The target was the Mut7-C RNAse domain-containing protein from Azospirillaceae.

Target sequence: MDWRIQGSGVRFLCDEMLHRLGRWLRGAGYDTVIAEGGDPDGVLLARALADGRKLLTRDRAILQRKRANEVVVMLNSDAVRAQAGFLGQTLGVDWLLDPFSRCMVCNTVLTPAAPEMDRMVPARIRDQGVPIHFCPGCGRLYWPGSHESRIRATLLDFARASGR

Starting sequence of the 90-residue minibinder: PEDPEERMDRIVDRLKEPGVHVDALVNVKPGGTMDFLFDLDLDEDFKNEELAEKLEEALEELEKAQSDEEVYEKLDKLEEVVEEIEEAAQ

Here is the predicted structure of the unmutated complex.
Amino acid sequence: MDWRIQGSGVRFLCDEMLHRLGRWLRGAGYDTVIAEGGDPDGVLLARALADGRKLLTRDRAILQRKRANEVVVMLNSDAVRAQAGFLGQTLGVDWLLDPFSRCMVCNTVLTPAAPEMDRMVPARIRDQGVPIHFCPGCGRLYWPGSHESRIRATLLDFARASGR
Amino acid sequence: PEDPEERMDRIVDRLKEPGVHVDALVNVKPGGTMDFLFDLDLDEDFKNEELAEKLEEALEELEKAQSDEEVYEKLDKLEEVVEEIEEAAQ
């Protein structure tokens, strides 16, 4: 029923300049690698091809390389909202695919936290008894709060920018 | 001391009138120190590049904090920049 996603399981590689967009893609639930700085265009392209990822970039020079047209998605704006709208319109990115399912810092799928981990979150949150999630990749803990409500509102806005 | 998430909520709300929009992801690092990841978006009519840079630097320094003491210290500095932004906007 959800025709808005083309190619279930689309995965991304963002160049360093797009680290904020990459974090938002993780926030929406997409597997998104964010490149560390200093990688040459050829290395980034080879990674995207080898991993089966769309390569998100603003660097037009990469388009001259062999096979770039297979994976490169060129972004023309500096504004994240415009980038989000473009990805929604051109690739069918669903900004509400599975929010808060993936660590925005390290890209690992989150799991429910073990009960003893509650002591590591602020007491106010622990006292509420809300579900805590854990990133097995980097050890971070996440919880629902005012910040998740704001982030969800931004993801909704990105969906609207996508024509929703 | 006040909960850093609650301090951040008020900072985010204060910045809206001057045309500064901040989304803050709140989490806890290994070891228990609170952590923030920011996305900053400025209204088109926000023209003060110096204050925008100061704000971005303050947010980045808060992201780098490694202890509760550093979190409160960096929040204090962030609030100083917020006050400058509010004063510039009248």
């Amino acid at each position: 029923m959800d025709w808005r996603i083309q190619g279930s399981g689309v995965r991304f590689l963002c160049d360093e300049m797009l680290h904020r967009l990459g974090r938002w893609l993780r926030g929406a639930g997409y597997d998104t690698v964010i490149a560390e700085g200093g990688d040459p265009d050829g290395v980034l392209l080879a990674r995207a091809l080898a991993d089966g990822r769309k390569l998100l970039t603003r660097d037009r020079a990469i388009l001259q390389r062999k096979r770039a047209n297979e994976v490169v998605v060129m972004l023309n704006s500096d504004a994240v909202r415009a980038q989000a709208g473009f990805l929604g319109q051109t690739l069918g990115v669903d900004w509400l695919l599975d929010p808060f399912s993936r660590c925005m810092v390290c890209n690992t799928v989150l799991t429910p936290a073990a009960p003893e981990m509650d002591r590591m979150v602020p007491a106010r949150i622990r006292d509420q008894g809300v579900p805590i999630h854990f990133c097995p990749g980097c050890g971070r803990l996440y919880w629902p709060g005012s910040h998740e409500s704001r982030i969800r509102a931004t993801l909704l806005d990105f969906a609207r920018a996508s024509g929703r | 001391p006040e909960d850093p998430e609650e301090r951040m909520d008020r900072i985010v709300d204060r910045l809206k009138e001057p045309g500064v929009h901040v989304d803050a992801l709140v989490n806890v690092k290994p070891g228990g120190t609170m952590d923030f990841l920011f996305d900053l978006d400025l209204d088109e009519d926000f023209k003060n590049e110096e204050l925008a840079e100061k704000l971005e630097e303050a947010l980045e320094e808060l992201e780098k904090a490694q202890s509760d003491e550093e979190v409160y210290e960096k929040l204090d500095k962030l609030e100083e920049v917020v006050e400058e932004i509010e004063e510039a906007a009248q």

All structures, and the effect of every swap on binding, were predicted computationally rather than measured.

Round 1 combined E6D and D35P. Binder Glu6, in helix 1, lay against target Arg124 and formed a salt bridge with it, while binder Asp35, in strand 2, paired with target Arg140. As a result of the two swaps, much of the predicted affinity was lost, and the starting design remained the parent. The variant could not be placed reliably on the target. Proline lacks a backbone NH and may have distorted the strand, but the effects of the two swaps could not be separated.

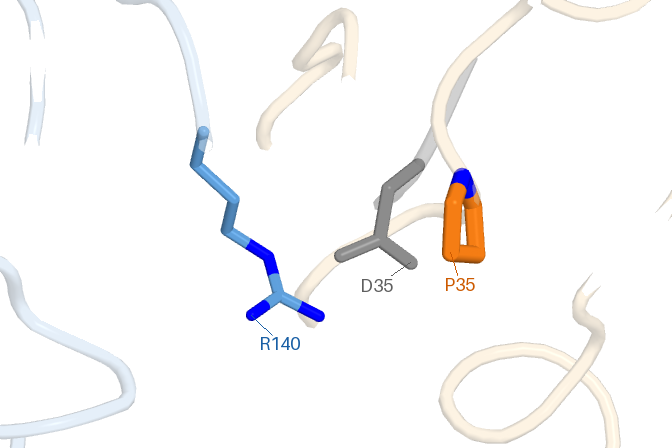
The binder's D35P swap beside target Arg140, with the old side chain in gray, the new one in orange and the target residue in blue. In every panel, a dashed line is a polar contact in that particular model; some don't hold up in repeat predictions, and the text doesn't count them.

Round 2 tested M34F in strand 2, where binder Met34 rested on target Pro122 and Trp143. The variant's predicted affinity rose above the parent's, and it became the new parent. Phe34 met the same residues; elsewhere, binder Val28 gained contact with target Leu141, and binder Asp13 lost its salt bridge to target Arg150. A rigid aromatic ring probably fitted the proline and indole rings better than a flexible methionine did.

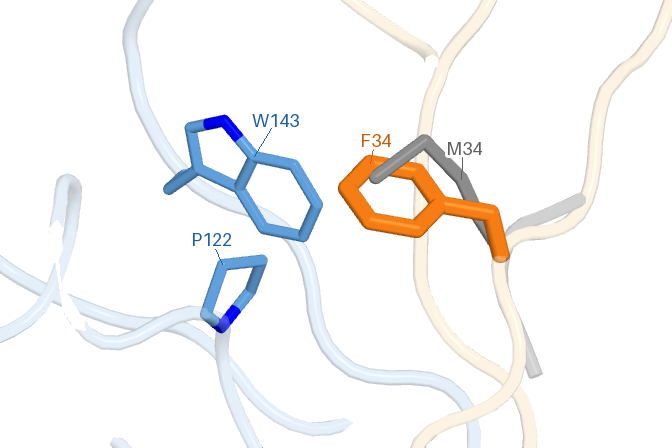
The M34F swap with target Pro122 and Trp143.

Round 3 introduced F38D in strand 2, where binder Phe38 only grazed target Arg23. The computed verdict was that binding worsened greatly, and the swap was dropped. No dependable bound arrangement emerged. So slight a contact hardly explained the loss; the ring may instead have supported the binder's own fold, which a small charged side chain could not do.

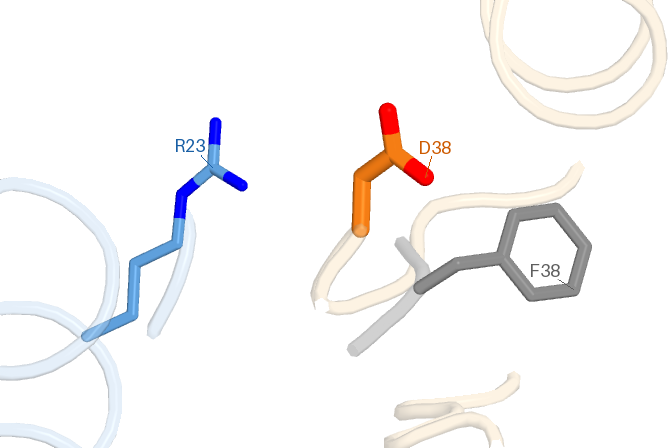
The F38D variant laid onto the parent's pose, near target Arg23.

Round 4 made P30S in the loop after strand 1, where binder Pro30 sat against target Gly139. Per the model, the swap probably lowered affinity, so proline was kept. Ser30 still touched that glycine, and the salt bridge from binder Asp13 to target Arg150 returned. These contacts did not account for the decline, although proline may have helped by stiffening the loop.

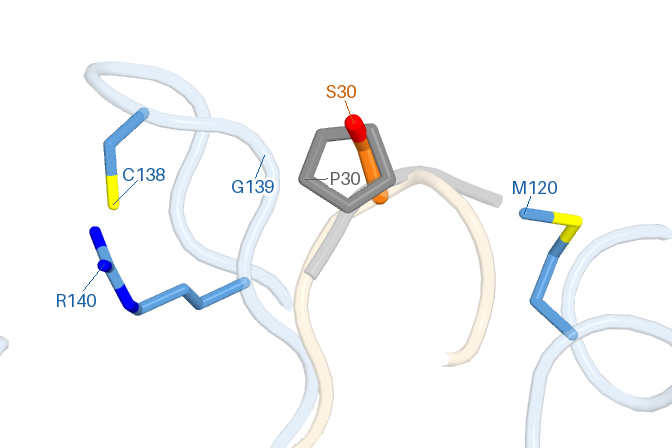
The P30S swap among target Met120, Cys138, Gly139 and Arg140.

Round 5 tried D3I in the N-terminal loop, where binder Asp3 formed a salt bridge with target Arg124. With this swap, predicted affinity was neither gained nor lost, and the parent was retained. Ile3 lay against target Arg124 and Ile125. Binder Pro1 gained a backbone hydrogen bond to that arginine, while binder Glu5 lost its salt bridge to it. The new contacts seemed to roughly offset the lost charge pairing.

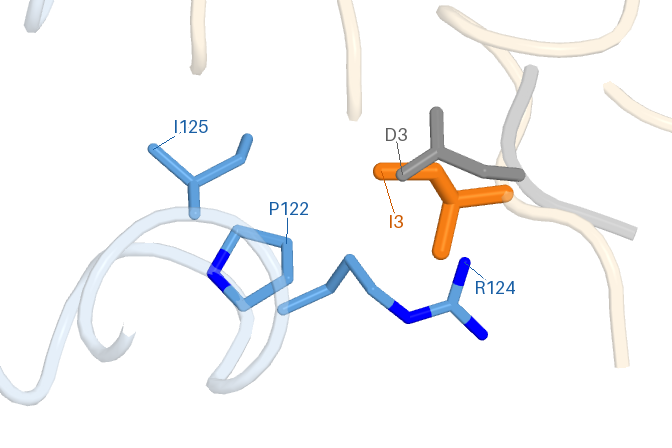
The D3I swap with target Pro122, Arg124 and Ile125.

Round 6 placed D23P in strand 1, where binder Asp23 touched target Trp24 and hydrogen-bonded to target Thr154. The variant's modelled affinity sank below the parent's, and it was set aside. Pro23 kept the tryptophan contact but not the hydrogen bond. Among other shifts, binder Lys29 approached the like-charged target Arg140, and target Arg20 lost its backbone hydrogen bond with binder Leu40 while gaining a salt bridge with binder Glu56. Proline probably both removed a useful polar group and disturbed the seating of the strands.

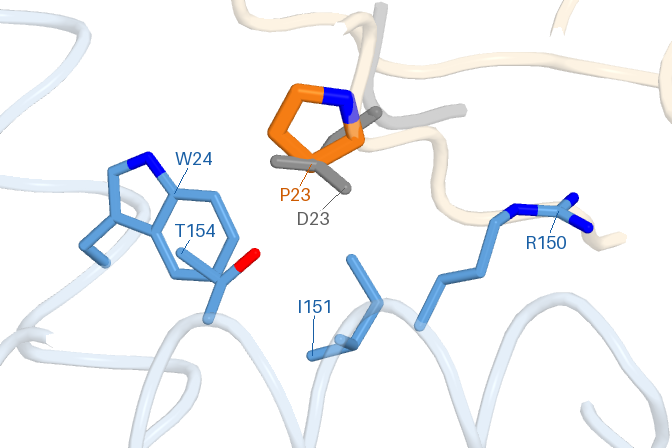
The D23P swap with target Trp24, Arg150, Ile151 and Thr154.

Round 7 examined D39E in strand 2. Binder Asp39 formed a salt bridge with target Arg20 and both touched and hydrogen-bonded to target Trp24. Binding was predicted to worsen, and aspartate stayed. Glu39 paired with target Arg20 and Arg23 and still lay against target Trp24, but without the hydrogen bond. The shorter side chain apparently positioned its carboxylate in a way that an added salt bridge could not make up for.

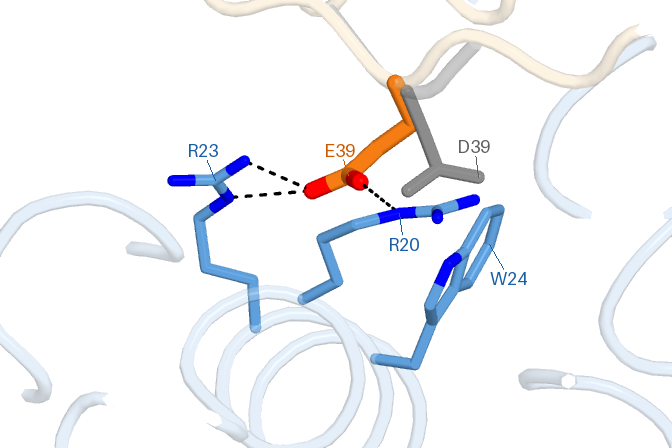
The D39E swap beside target Arg20, Arg23 and Trp24.

Round 8 tested E6W in helix 1; in this parent, binder Glu6 made only glancing contact with target Arg124. According to the model, the swap probably did not alter affinity, and it was not adopted. Trp6 settled against the same arginine. That a bulky aromatic could replace an acid with little effect suggested that this position contributed little.

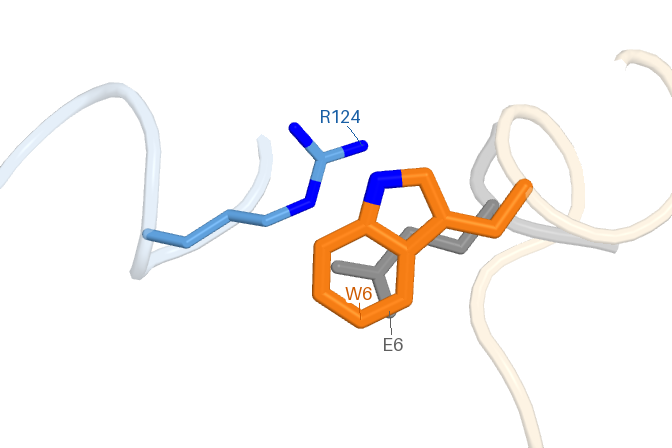
The E6W swap next to target Arg124.

Round 9 made D35E, lengthening the strand 2 acid that paired with target Arg140. The swap brought neither a gain nor a loss in expected affinity, leaving the parent unchanged. Glu35 preserved the salt bridge. Elsewhere, gains such as a salt bridge from binder Glu63 to target Arg23 came with losses such as the hydrogen bond from binder Asn27 to target Arg140, and these may have cancelled out.

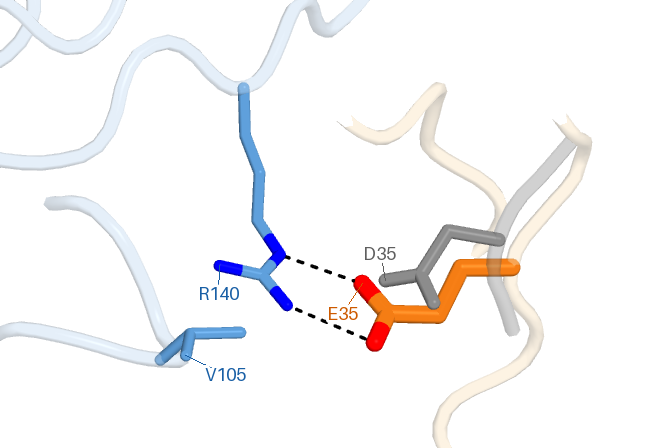
The D35E swap with target Val105 and Arg140.

Round 10 introduced V26Q in strand 1. Binder Val26 nestled against target Trp143 and His147 and made a backbone hydrogen bond to the histidine. The variant's predicted affinity fell far below the parent's, and valine was kept. Gln26 touched both rings, but the hydrogen bond disappeared, as did the contact of binder Val28 with target Leu141. Binder Lys16 and Lys29 also came near target Arg150 and Arg140, respectively, although binder Asp13 regained its salt bridge. A longer, polar side chain probably fitted poorly where a compact nonpolar one had sat.

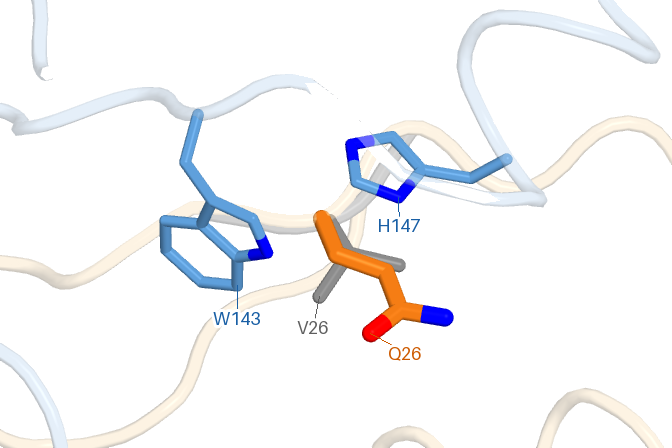
The V26Q swap against target Trp143 and His147.

Round 11 combined E5D and E56Q. Binder Glu5, in helix 1, formed a salt bridge with target Arg124 and hydrogen bonds to target Trp143 and His147, whereas binder Glu56, in helix 2, had no consistent contact with the target. The computed verdict was improved binding, and both swaps passed into the new parent. Asp5 kept only the salt bridge, Gln56 still had no regular partner on the target, and binder Val26 lost its backbone hydrogen bond to target His147. The contacts did not explain the gain, and neither swap could be credited alone.

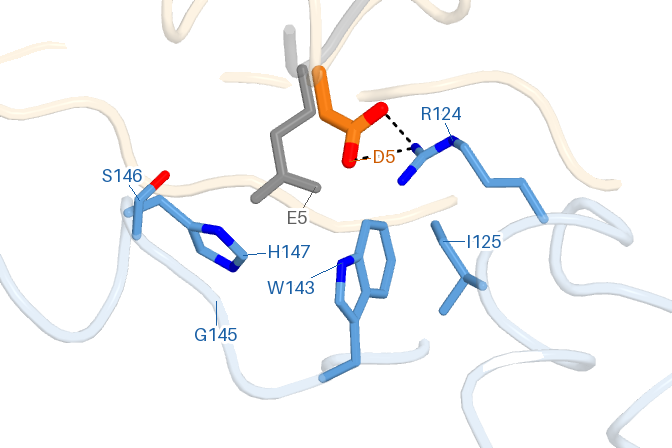
The E5D swap with target Arg124, Ile125, Trp143, Gly145, Ser146 and His147.

Round 12 tried V26F at the strand 1 valine that still rested on target Trp143 and His147. Per the model, the swap probably lowered affinity sharply, and it was discarded. Phe26 touched the same residues, so the contacts alone gave no explanation. Together with V26Q, the result suggested a limit on size or shape, since a polar and an aromatic replacement, both larger than valine, had each fared badly.

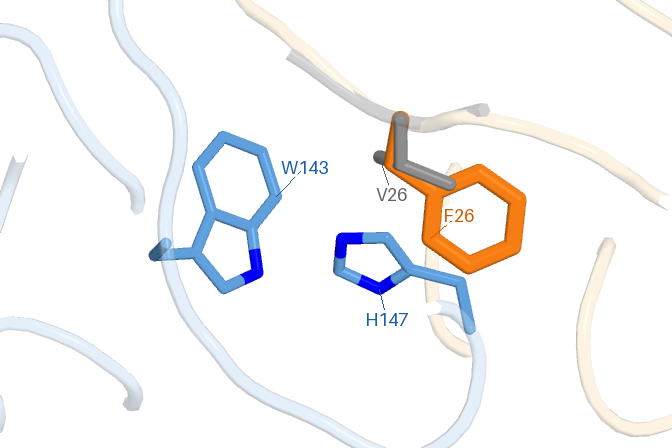
The V26F swap against target Trp143 and His147.

Round 13 placed G31V in the loop between the strands, where binder Gly31 just brushed target Met120. As a result, predicted affinity dropped steeply, and glycine was retained. The variant had no well-defined position on the target. The turn may have required backbone angles that are accessible to glycine but unfavorable for valine, or may have lacked room for a side chain.

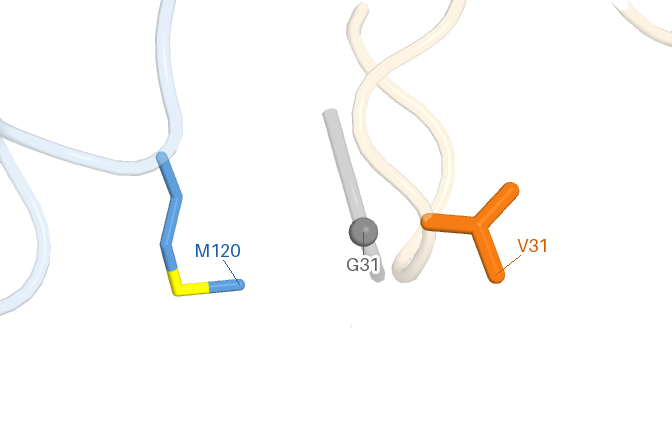
The G31V swap near target Met120.

Round 14 paired E6D with L25V. Binder Glu6 lay along target Arg124 in a salt bridge, and binder Leu25, in strand 1, contacted target Met104, Tyr142 and Ile151. The variant's modelled affinity sank far below the parent's, and neither swap was kept. Asp6 retained the salt bridge, but Val25 reached only target Met104, which binder Leu37 now also touched. Poorer filling of this hydrophobic patch was a plausible cause, although E6D, never tested alone, could have contributed.

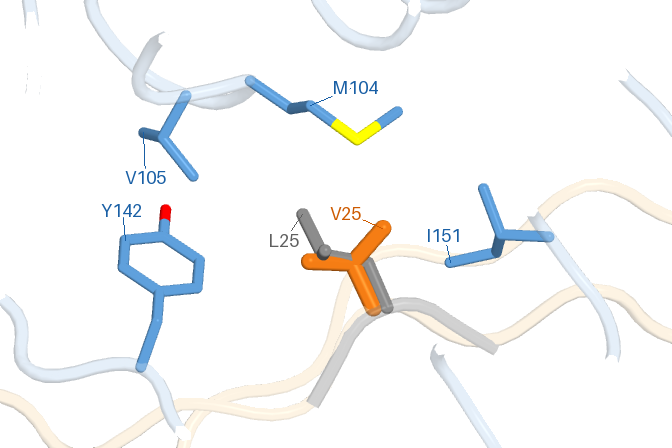
The L25V swap among target Met104, Val105, Tyr142 and Ile151.

Round 15 tested D35S at the strand 2 aspartate that formed a salt bridge with target Arg140. Binding was predicted to improve, and the variant became the parent. Ser35 hydrogen-bonded to that arginine, binder Lys29 came to rest against it, and binder Asp23 gained contact with target Ile151. Since glutamate had made no difference here, a negative charge appeared dispensable, and a small polar side chain may have let the surrounding residues fit more closely.

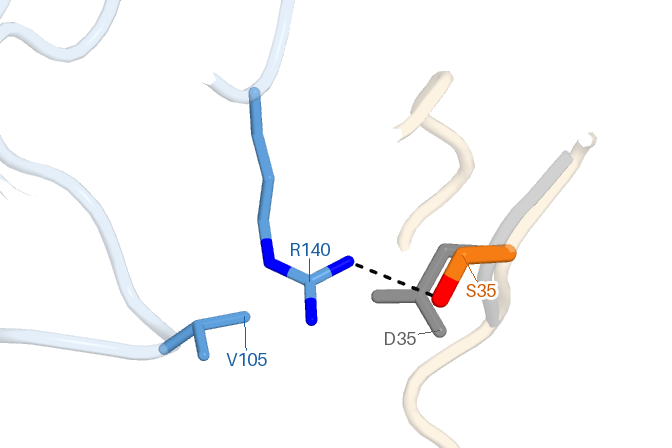
The D35S swap with target Val105 and Arg140.

Round 16 made V12I in helix 1, where binder Val12 leaned on target Arg150. In the model, the swap probably left affinity unchanged, and it was not carried forward. Ile12 kept that contact, while binder Asp9 newly touched and hydrogen-bonded to target His147. The site seemed to accommodate an extra carbon without benefiting from it.

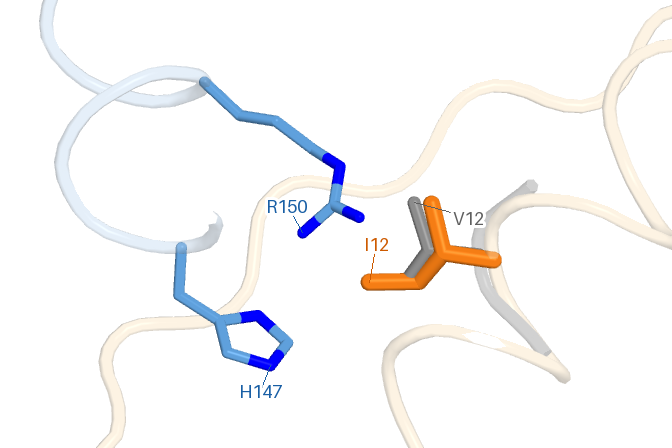
The V12I swap beside target His147 and Arg150.

Round 17 introduced V28D in strand 1. Binder Val28 shared a backbone-to-backbone hydrogen bond with target Leu141 and lay against both that leucine and target Trp143. The swap caused a large loss of predicted affinity, and the parent stood. No reliable complex was obtained. Burying a carboxylate against these nonpolar side chains was probably costly and may also have disrupted the backbone pairing.

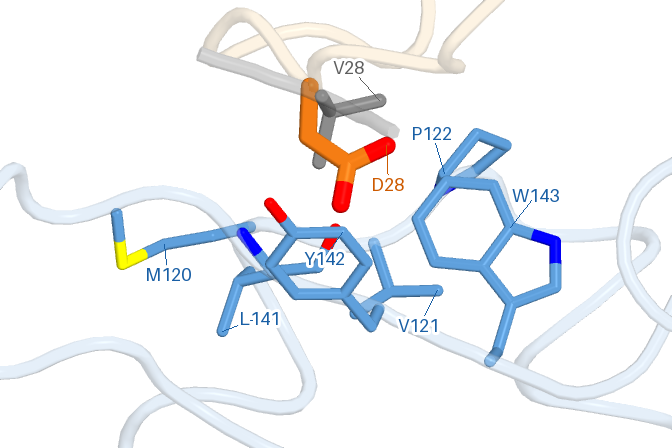
The V28D swap with target Met120, Val121, Pro122, Leu141, Tyr142 and Trp143.

Round 18 examined L40D in strand 2, where binder Leu40 made a backbone hydrogen bond to target Arg20. The variant's expected affinity fell far below the parent's, and leucine was kept. Its placement on the target was uncertain, despite the prospect of an acid pairing with the arginine. Because the original contact involved the backbone, the leucine side chain may have served mainly to anchor the strand within the binder.

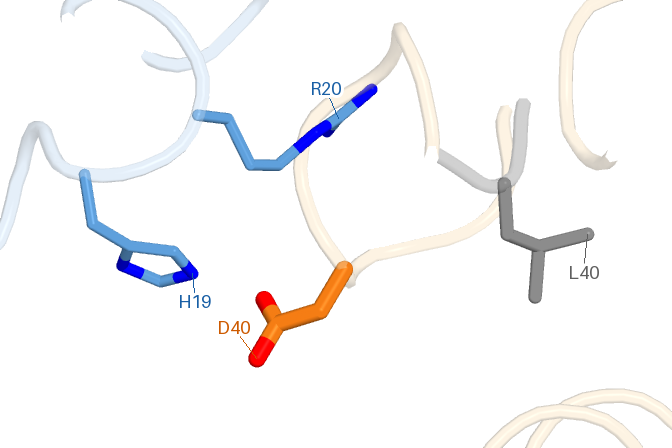
The L40D variant laid onto the parent's pose, near target His19 and Arg20.

The best design overall was the parent established in round 15, which carried E5D, M34F, D35S and E56Q. It was predicted to bind far better than the starting design, and its interface was modelled with confidence.

Final sequence: PEDPDERMDRIVDRLKEPGVHVDALVNVKPGGTFSFLFDLDLDEDFKNEELAEKLQEALEELEKAQSDEEVYEKLDKLEEVVEEIEEAAQ

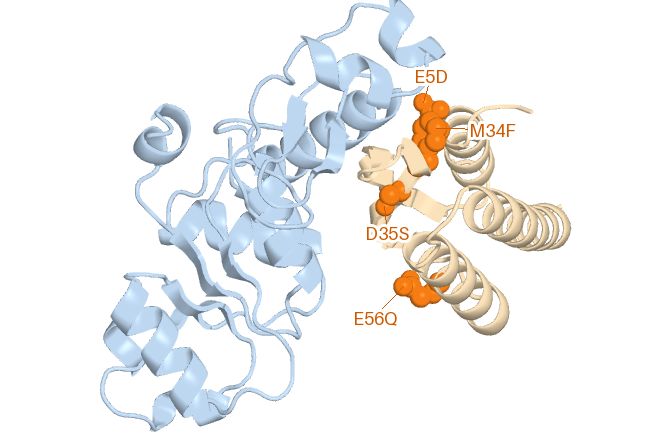
The whole final complex, with the target in pale blue, the binder in pale orange and side chains that differ from the start as orange spheres.

Taken together, the predictions favored a binder whose strands presented closely fitted nonpolar side chains. Binder Val26 and Val28 lay on target Trp143, with Val28 also pairing with the backbone of target Leu141. An aromatic ring at binder position 34 suited target Pro122 and Trp143. Binder Leu25 spanned target Met104, Tyr142 and Ile151, although the evidence for its length came only from a double swap.

Around this center, the predictions favored short polar side chains: binder Asp23 toward target Thr154, binder Asp39 toward target Arg20 and Trp24, and binder Ser35 toward target Arg140. Acids near the binder's N terminus met target Arg124, with Asp5 favored only as tested, alongside binder Gln56. Binder positions 3, 6 and 12 each accepted a larger nonpolar residue without benefit.

The predictions disfavored larger side chains at binder position 26, aspartate in place of the hydrophobic residues at 28, 38 and 40, glutamate at 39, proline in the strands, and the replacements tried for the binder's loop residues Pro30 and Gly31. Although the site was rich in arginine, they favored close fit and an intact strand-and-turn framework over added negative charge.